# Mutational analysis of a nanobody against a DUF3873 domain-containing protein

The surface that the binder covers on its target, a DUF3873 domain-containing protein from Bacteroidota, consists of β-strands and adjoining loops, where hydrophobic side chains lie among polar and charged ones. The binder is a nanobody of 116 residues, which meets this surface with both its framework and its complementarity-determining regions (CDRs).

Target sequence: MATRMTINGVSTCTEAGTEKYEKFQTGIGRRRRTLVQYDYRHTDGELFSCVKPTLDECRAARDKWLTAKEGKEDKR

Starting binder sequence: EVQLVESGGGLVQPGRSLTLSCAASGFISGFDMVGWYRQAPGKQRELVAAIEDGEPDYADSVKGRFTISRDNAKNSIYLQMNSLRPEDTALYYCAALSESLSLMYWGQGTQVTVSS

Co-folded model of the target and the binder:
């Protein structure tokens, strides 16, 4: 059985303009901690993925990625 | 980009051994943690073995029976599973995490079934 975020190694975040995220635990013993796995499918079909300690940090990283995409369109 | 592909699962009798392999395609530099998760039907996914910062560690349920290893030259991660029990039955996933790069990769999983 695959995780909610991935089936057969492929992101389940398939609809344009949507996000999916899941908290998961990693580390063993004293190293145990919670992270957020975050996927966003942009309206152009590109997938943004990251892992951060909180959802807010994931969304901030997505916003920086979106800004970089828009900046490329202004090269002329 | 990294793809992880597990192999070595199967049906075995209690008390027997299996070795799981995880081949990574692409660069594994920046992987701060590599590990094996498992998920049995109706249960949450659990981390059973990991190498983090070069140090192997194990969940209490498998300590002494399972050994994780990493071969950077072959870009591979292994799980040696000895003295298998029916409660080890699960889908086993290889995983690689870099917190500094904010990247996490999962394999598709390989089934291990321990039964008479």
């Amino acid at each position: 059985m695959a995780t909610r975020m991935t089936i057969n190694g492929v992101s389940t975040c398939t609809e344009a303009g949507t996000e999916k995220y899941e908290k998961f635990q990693t580390g063993i013993g004293r190293r145990r901690r919670t992270l957020v796995q975050y996927d966003y499918r942009h309206t152009d079909g590109e997938l943004f993925s990251c892992v951060k300690p909180t959802l807010d940090e994931c969304r901030a990283a997505r916003d920086k990625w979106l800004t970089a995409k828009e900046g490329k369109e202004d090269k002329r | 980009e990294v793809q992880l592909v597990e192999s070595g699962g199967g049906l075995v009798q209690p008390g027997r051994s299996l070795t799981l392999s995880c081949a990574a395609s692409g660069f594994i530099s920046g992987f701060d943690m590599v590990g094996w998760y498992r998920q049995a039907p109706g249960k949450q996914r659990e981390l059973v073995a990991a190498i983090e910062d070069g140090e192997p560690d194990y969940a209490d349920s498998v300590k002494g029976r399972f050994t994780i290893s990493r071969d950077n030259a072959k870009n591979s991660i292994y799980l040696q599973m000895n003295s298998l029990r029916p409660e080890d039955t699960a889908l086993y996933y290889c995983a690689a995490l870099s917190e500094s790069l904010s990247l996490m990769y999962w394999g598709q999983g390989t089934q291990v079934t321990v039964s008479s």

All structures and outcomes are computed, and none has been checked by experiment. Numbering runs sequentially along each chain and follows no antibody scheme. Mutations are always in the binder, and each candidate is compared with its parent, the best design so far.

(1) The first candidate combines D53L and D57T in CDR2 with E99D and S102K in CDR3. In the parent, Asp53 forms a salt bridge with target Arg31, Asp57 rests against target Ile28, and Glu99 engages target Arg33 and Leu35. Ser102 hydrogen-bonds to target Lys52 and, backbone to backbone, to Val51. If these mutations go ahead, the parent is predicted to remain by far the better binder. No reliable pose emerges. Disturbed charge pairing is a plausible cause, but no single mutation can be blamed.

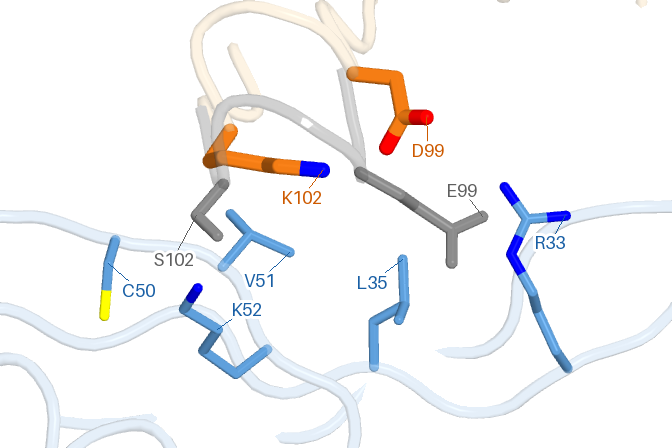
S102K and E99D are shown near target Arg33, Leu35, Val51 and Lys52, with old side chains in gray, new ones in orange and target residues in blue. In every panel, a dashed line is a polar contact in that particular model; the description keeps to bonds found in a majority of the models.

(2) E52W replaces a CDR2 glutamate that touches target Arg31 and pairs with Arg33, while M104H replaces a CDR3 methionine lying against target Phe24 and Val51. Looking at this pair, the predicted verdict is strongly unfavorable. The binder cannot be placed with confidence, perhaps because a salt bridge and a hydrophobic contact are compromised together.

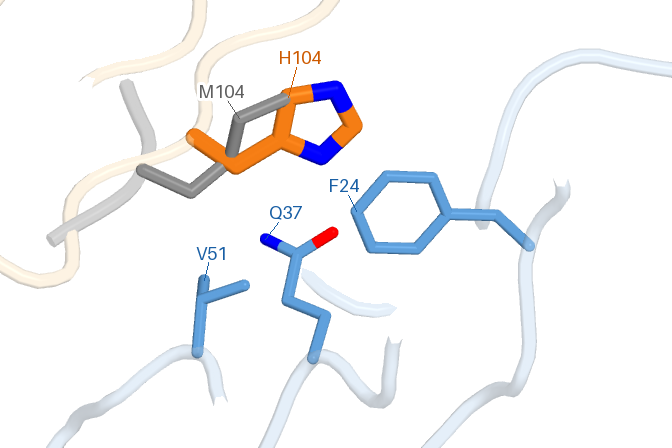
M104H is shown with target Phe24, Gln37 and Val51.

(3) E52W is next made alone, again removing the acid beside target Arg31 and Arg33. Judged against the parent, it confers diminished predicted binding. Trp52 lies against target Thr26 and Arg33 but cannot form a salt bridge. Binder Tyr37 also loses its hydrogen bond to target Thr26, and binder Glu55 its pairing with target Arg31. Aromatic bulk seems a poor substitute for negative charge here.

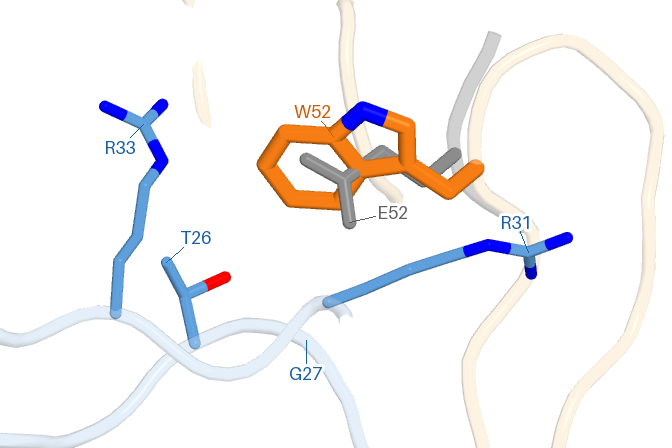
E52W is shown with target Thr26, Gly27, Arg31 and Arg33.

(4) This candidate joins M33F in CDR1 to D53S, D57E and S102G. Met33 grazes target Thr26, Asp53 pairs with target Arg31, Asp57 touches target Ile28, and Ser102 bonds to target Val51 and Lys52. The computed consequence is that binding improves, and the candidate becomes the parent. Glu57 retains the Ile28 contact, whereas Phe33, Ser53 and Gly102 only brush the target. Binder Met104 exchanges target Val51 for packing and a backbone hydrogen bond with Gln37, and binder Gln3 takes over from Gln108 against target Asn8. Glycine may let CDR3 settle differently, although its contribution is not isolated.

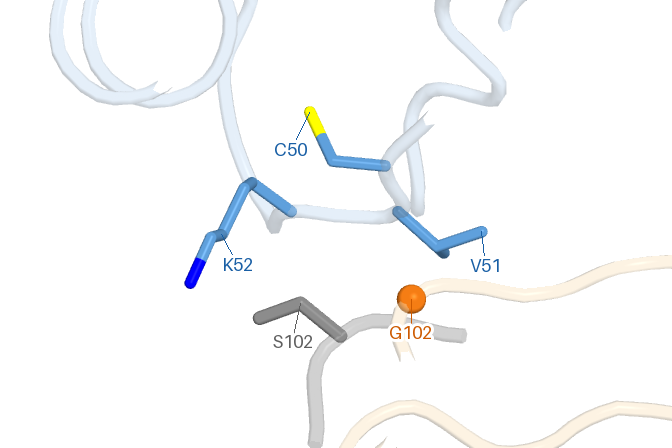
S102G is shown with target Cys50, Val51 and Lys52.

(5) E99M removes the acid that engages target Arg33 and Leu35, and G102F adds a ring where glycine skims target Ser49, Cys50 and Val51. Carrying both, the binder is expected to bind far worse than the parent. Phe102 makes a backbone bond with target Val51 and leans on Lys52, but Met99 finds no lasting partner, and binder Arg45 loses its salt bridge to target Glu22. The electrostatic losses may outweigh the new contacts.

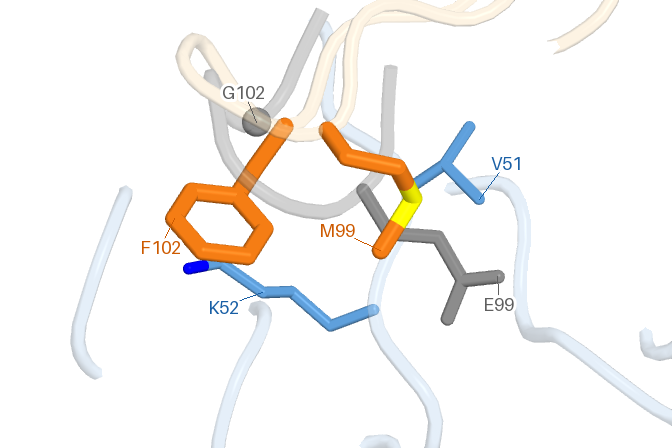
G102F and E99M are shown with target Val51 and Lys52, the old binder being overlaid on the new pose.

(6) E55W, G102Y, L103M and M104L are introduced together. Glu55 pairs with target Arg31, Gly102 and Leu103 lightly touch target Val51, and Met104 contacts target Phe24 and Gln37. As for binding, the modelled hold on the target is looser. Trp55 has no stable contact, Tyr102 behaves as Phe102 did, and Met103 remains peripheral. Leu104 fits against target Phe24, Gln37 and Val51 but lacks the backbone bond to Gln37. Losing that bond and the salt bridge could explain the decline.

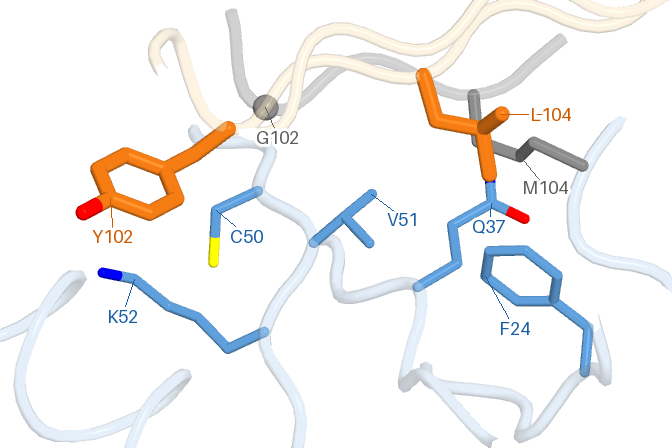
M104L and G102Y are shown with target Phe24, Gln37, Cys50, Val51 and Lys52.

(7) V34I alters a CDR1 residue with no steady contact, and L103R replaces a CDR3 leucine that scarcely reaches target Val51. If both go ahead, the parent is predicted to be outperformed, so they are carried forward. Ile34 stays out of contact, but Arg103 lies along target Gln37, forms a salt bridge with Asp39 and hydrogen-bonds to Ser49. The backbone of binder Gly102 gains bonds to target Gln37 and Cys50. A long, positively charged side chain appears to suit this polar patch well enough to offset contacts lost by binder Tyr37, Arg45 and Glu52.

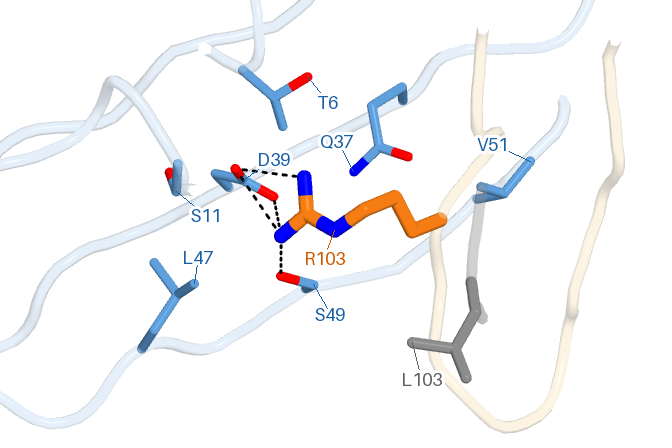
L103R is shown with target residues including Thr6, Gln37, Asp39 and Ser49.

(8) E57I removes an acid now paired with target Arg31, and G102K replaces the glycine bonded to target Gln37 and Cys50. For this combination, the computed verdict is heavily unfavorable. Ile57 contacts target Ile28 instead, while Lys102 makes neither backbone bond. Either the missing salt bridge or the loosened CDR3 backbone could be responsible.

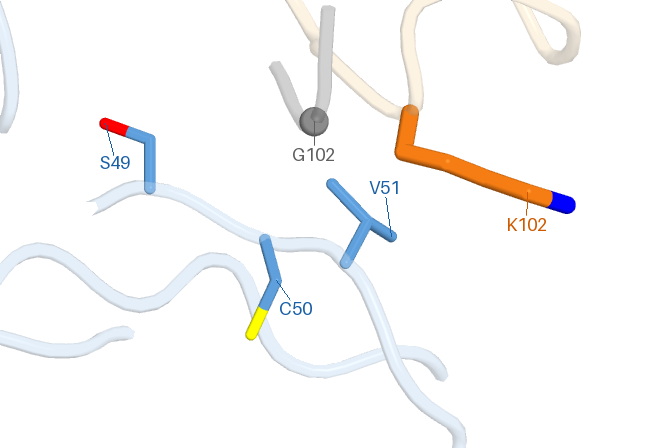
G102K is shown with target Ser49, Cys50 and Val51.

(9) The next candidate carries E57D and A59I in CDR2 with L97I and M104I in CDR3. Glu57 pairs with target Arg31, Ala59 grazes target Ile28, Leu97 touches target Val51, and Met104 engages target Phe24 and Gln37. Judged against the parent, the set confers greatly diminished predicted binding. Asp57 contacts Ile28 but forms no salt bridge, Ile59 adds little, and Ile97 disengages. Ile104 still packs but loses the backbone bond, and binder Arg103 parts from target Asp39. Chemically conservative changes can evidently add up to a disruptive change in shape.

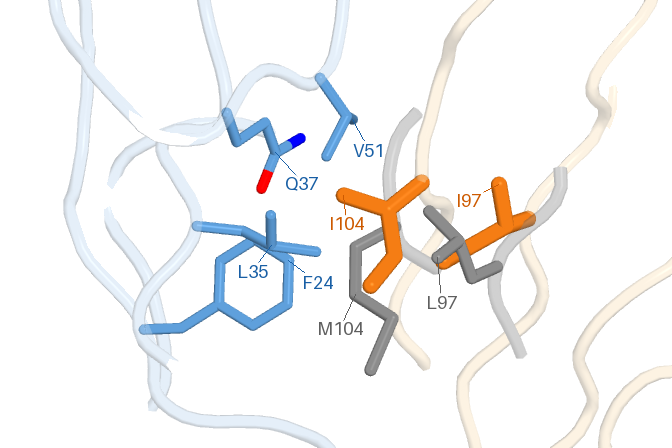
M104I and L97I are shown with target Phe24, Leu35, Gln37 and Val51.

(10) L101I changes a CDR3 leucine in marginal contact with target Ser49. The predicted consequence is that binding holds at about the same level, and the parent is retained. Ile101 is equally marginal, which suggests that side-chain branching matters little here.

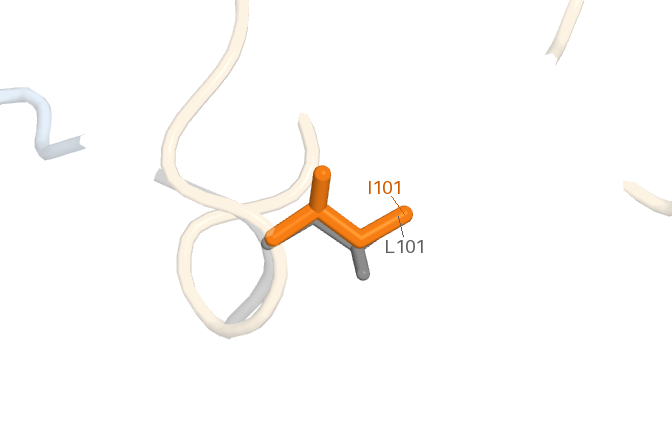
L101I is shown with no target residue near enough to be drawn.

(11) G30Y places an aromatic side chain at a CDR1 position that has no persistent contact with the target. Carrying it, the binder is predicted to bind better than the parent, and the mutation is kept. Tyr30 makes no persistent contact either, so the contacts do not explain the gain.

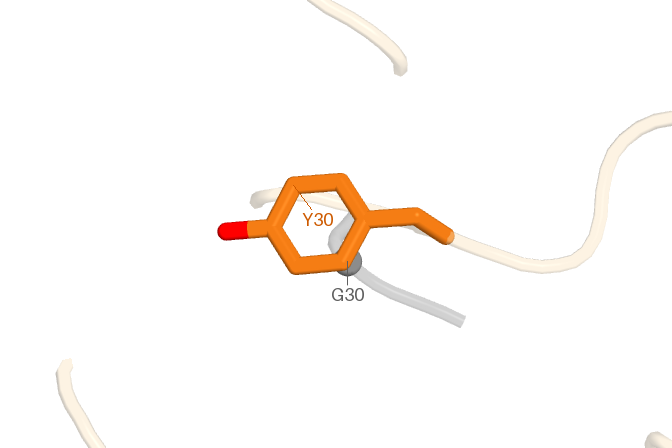
G30Y is shown with no target residue within drawing range.

(12) E57R, A59L, G102Y and R103H are combined. Glu57 contacts target Ile28 and Arg31, Ala59 brushes that same isoleucine, and Gly102 bonds to target Gln37 and Cys50. Arg103 engages target Thr6, Gln37, Asp39 and Ser49. As for this candidate, it is expected to bind far more loosely, and no dependable pose is found. Placing a positive charge near Arg31 while removing the one paired with Asp39 plausibly undermines two regions at once.

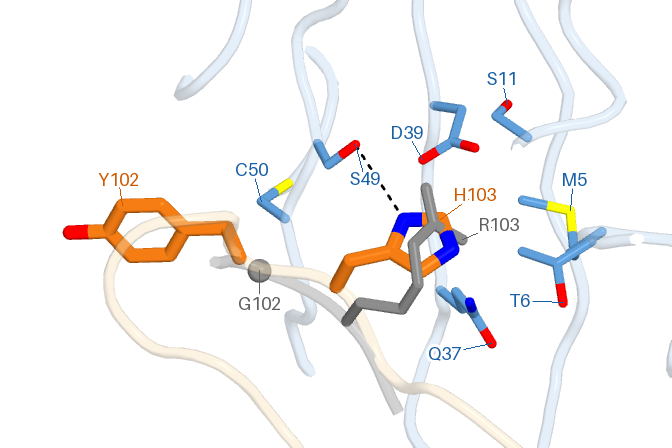
R103H and G102Y are shown with target residues including Thr6, Gln37, Asp39, Ser49 and Cys50.

(13) M104W enlarges the residue that sits against target Phe24 and bonds through its backbone to Gln37. If it goes ahead, the parent is predicted to be much the better binder. Trp104 preserves both interactions, and binder Arg103 merely loses its contact with target Thr6. The rigid indole may fit less comfortably than flexible methionine, but the contacts hardly account for so large a decline.

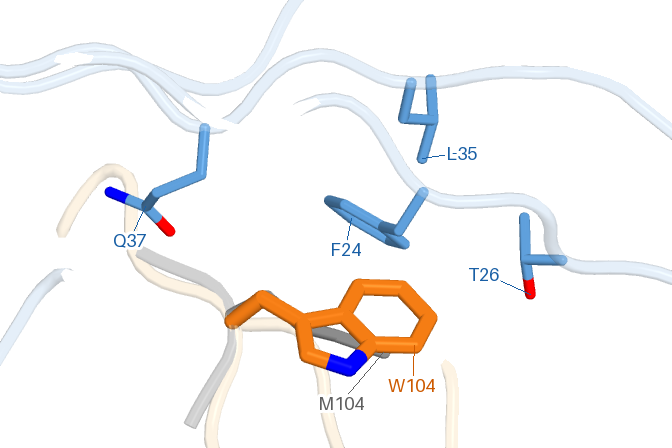
M104W is shown with target Phe24, Thr26, Leu35 and Gln37.

(14) I34V restores the original residue at a position without stable contact, and L101K puts a charge where leucine skims target Ser49. Looking at the two together, the predicted verdict is roughly neutral, and the parent stands. Neither residue changes its contacts. Position 101 again seems tolerant, and the result suggests that V34I contributed little in candidate 7.

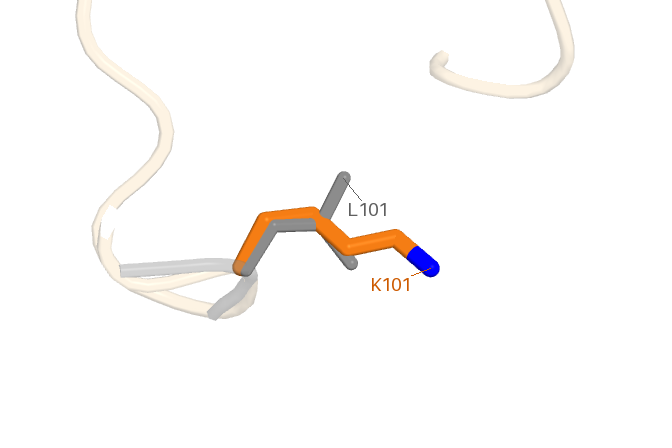
L101K is shown with no target residue close enough to appear.

(15) This candidate carries E57Q, L97F, R103L and M104V. Glu57 pairs with target Arg31, Leu97 touches target Val51, Arg103 occupies the patch around target Asp39, and Met104 meets target Phe24 and Gln37. Judged against the parent, it shows sharply diminished computed binding. Phe97 reaches target Phe24, Thr26 and Leu35, and Val104 packs while keeping its backbone bond. However, Gln57 touches Arg31 without a charge pair, and Leu103 loses the arginine's interactions. Added hydrophobic contact apparently fails to compensate.

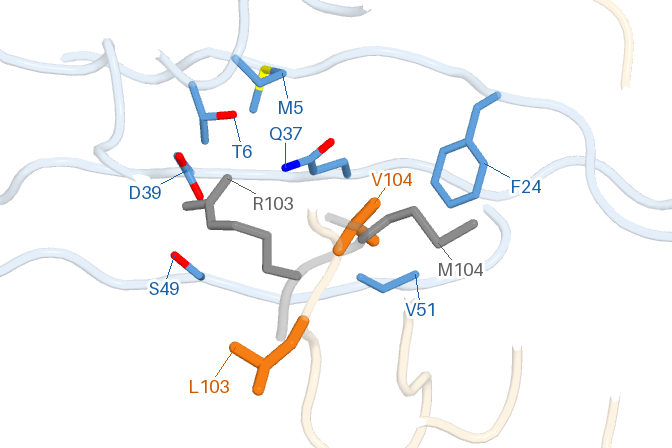
R103L and M104V are shown with target residues including Phe24, Gln37, Asp39, Ser49 and Val51.

(16) R103L alone removes the side chain that contacts target Thr6, Gln37, Asp39 and Ser49. The predicted consequence is that binding worsens greatly. Leu103 only grazes target Val51, and binder Gly102 loses both backbone bonds. Binder Arg45 and Glu99 regain salt bridges to target Glu22 and Arg33, respectively, without rescuing the design. This reversion isolates the value of Arg103, which probably also holds the neighboring backbone in place.

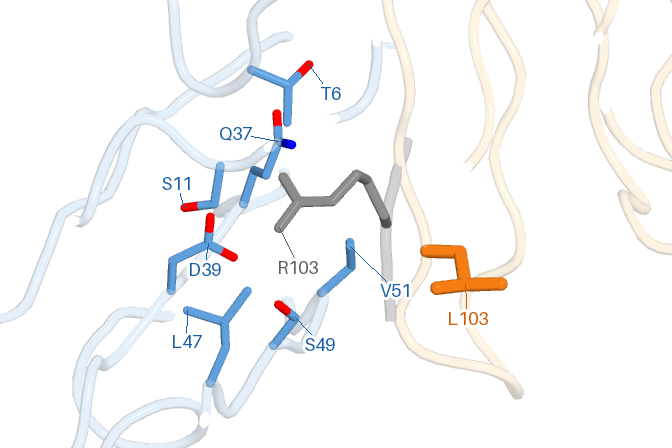
R103L is shown with target residues including Thr6, Gln37, Asp39, Ser49 and Val51.

The best design overall is candidate 11, which carries G30Y, M33F, V34I, D53S, D57E, S102G and L103R. It is predicted to bind far better than the starting design, and its interface is modelled with confidence.

Final binder sequence: EVQLVESGGGLVQPGRSLTLSCAASGFISYFDFIGWYRQAPGKQRELVAAIESGEPEYADSVKGRFTISRDNAKNSIYLQMNSLRPEDTALYYCAALSESLGRMYWGQGTQVTVSS

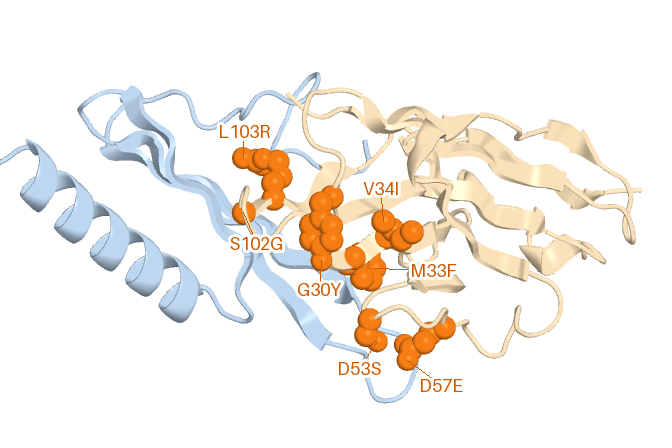
The final complex is shown with the target in pale blue, the binder in pale orange and the side chains that differ from the start as orange spheres.

The predictions favor a binder whose CDR3 meets the target's strands through positions 102 to 104. Arginine at 103 has the clearest support, reaching target Asp39 and Ser49 where leucine does not. Glycine at 102 offers backbone bonds to target Gln37 and Cys50, although it is never varied alone. Methionine at 104 supplies a flexible hydrophobic contact with target Phe24, and leucine at 97 covers target Val51.

In CDR2, the predictions favor glutamates at 52 and 57, facing target Arg33 and Arg31, with the more direct evidence at 52. Framework residues Tyr37, Arg45, Leu47, Tyr93 and Trp106 cover the target's N-terminus and its stretch from Phe24 to Ile28, but no alternatives to them are tested. Binder Tyr30 is favored for reasons that remain unclear, while positions 34 and 101 appear tolerant. The changes to avoid are tryptophan at 52 or 104, loss of the arginine at 103, and combinations that trade charge pairs or CDR3 backbone bonds for hydrophobic bulk.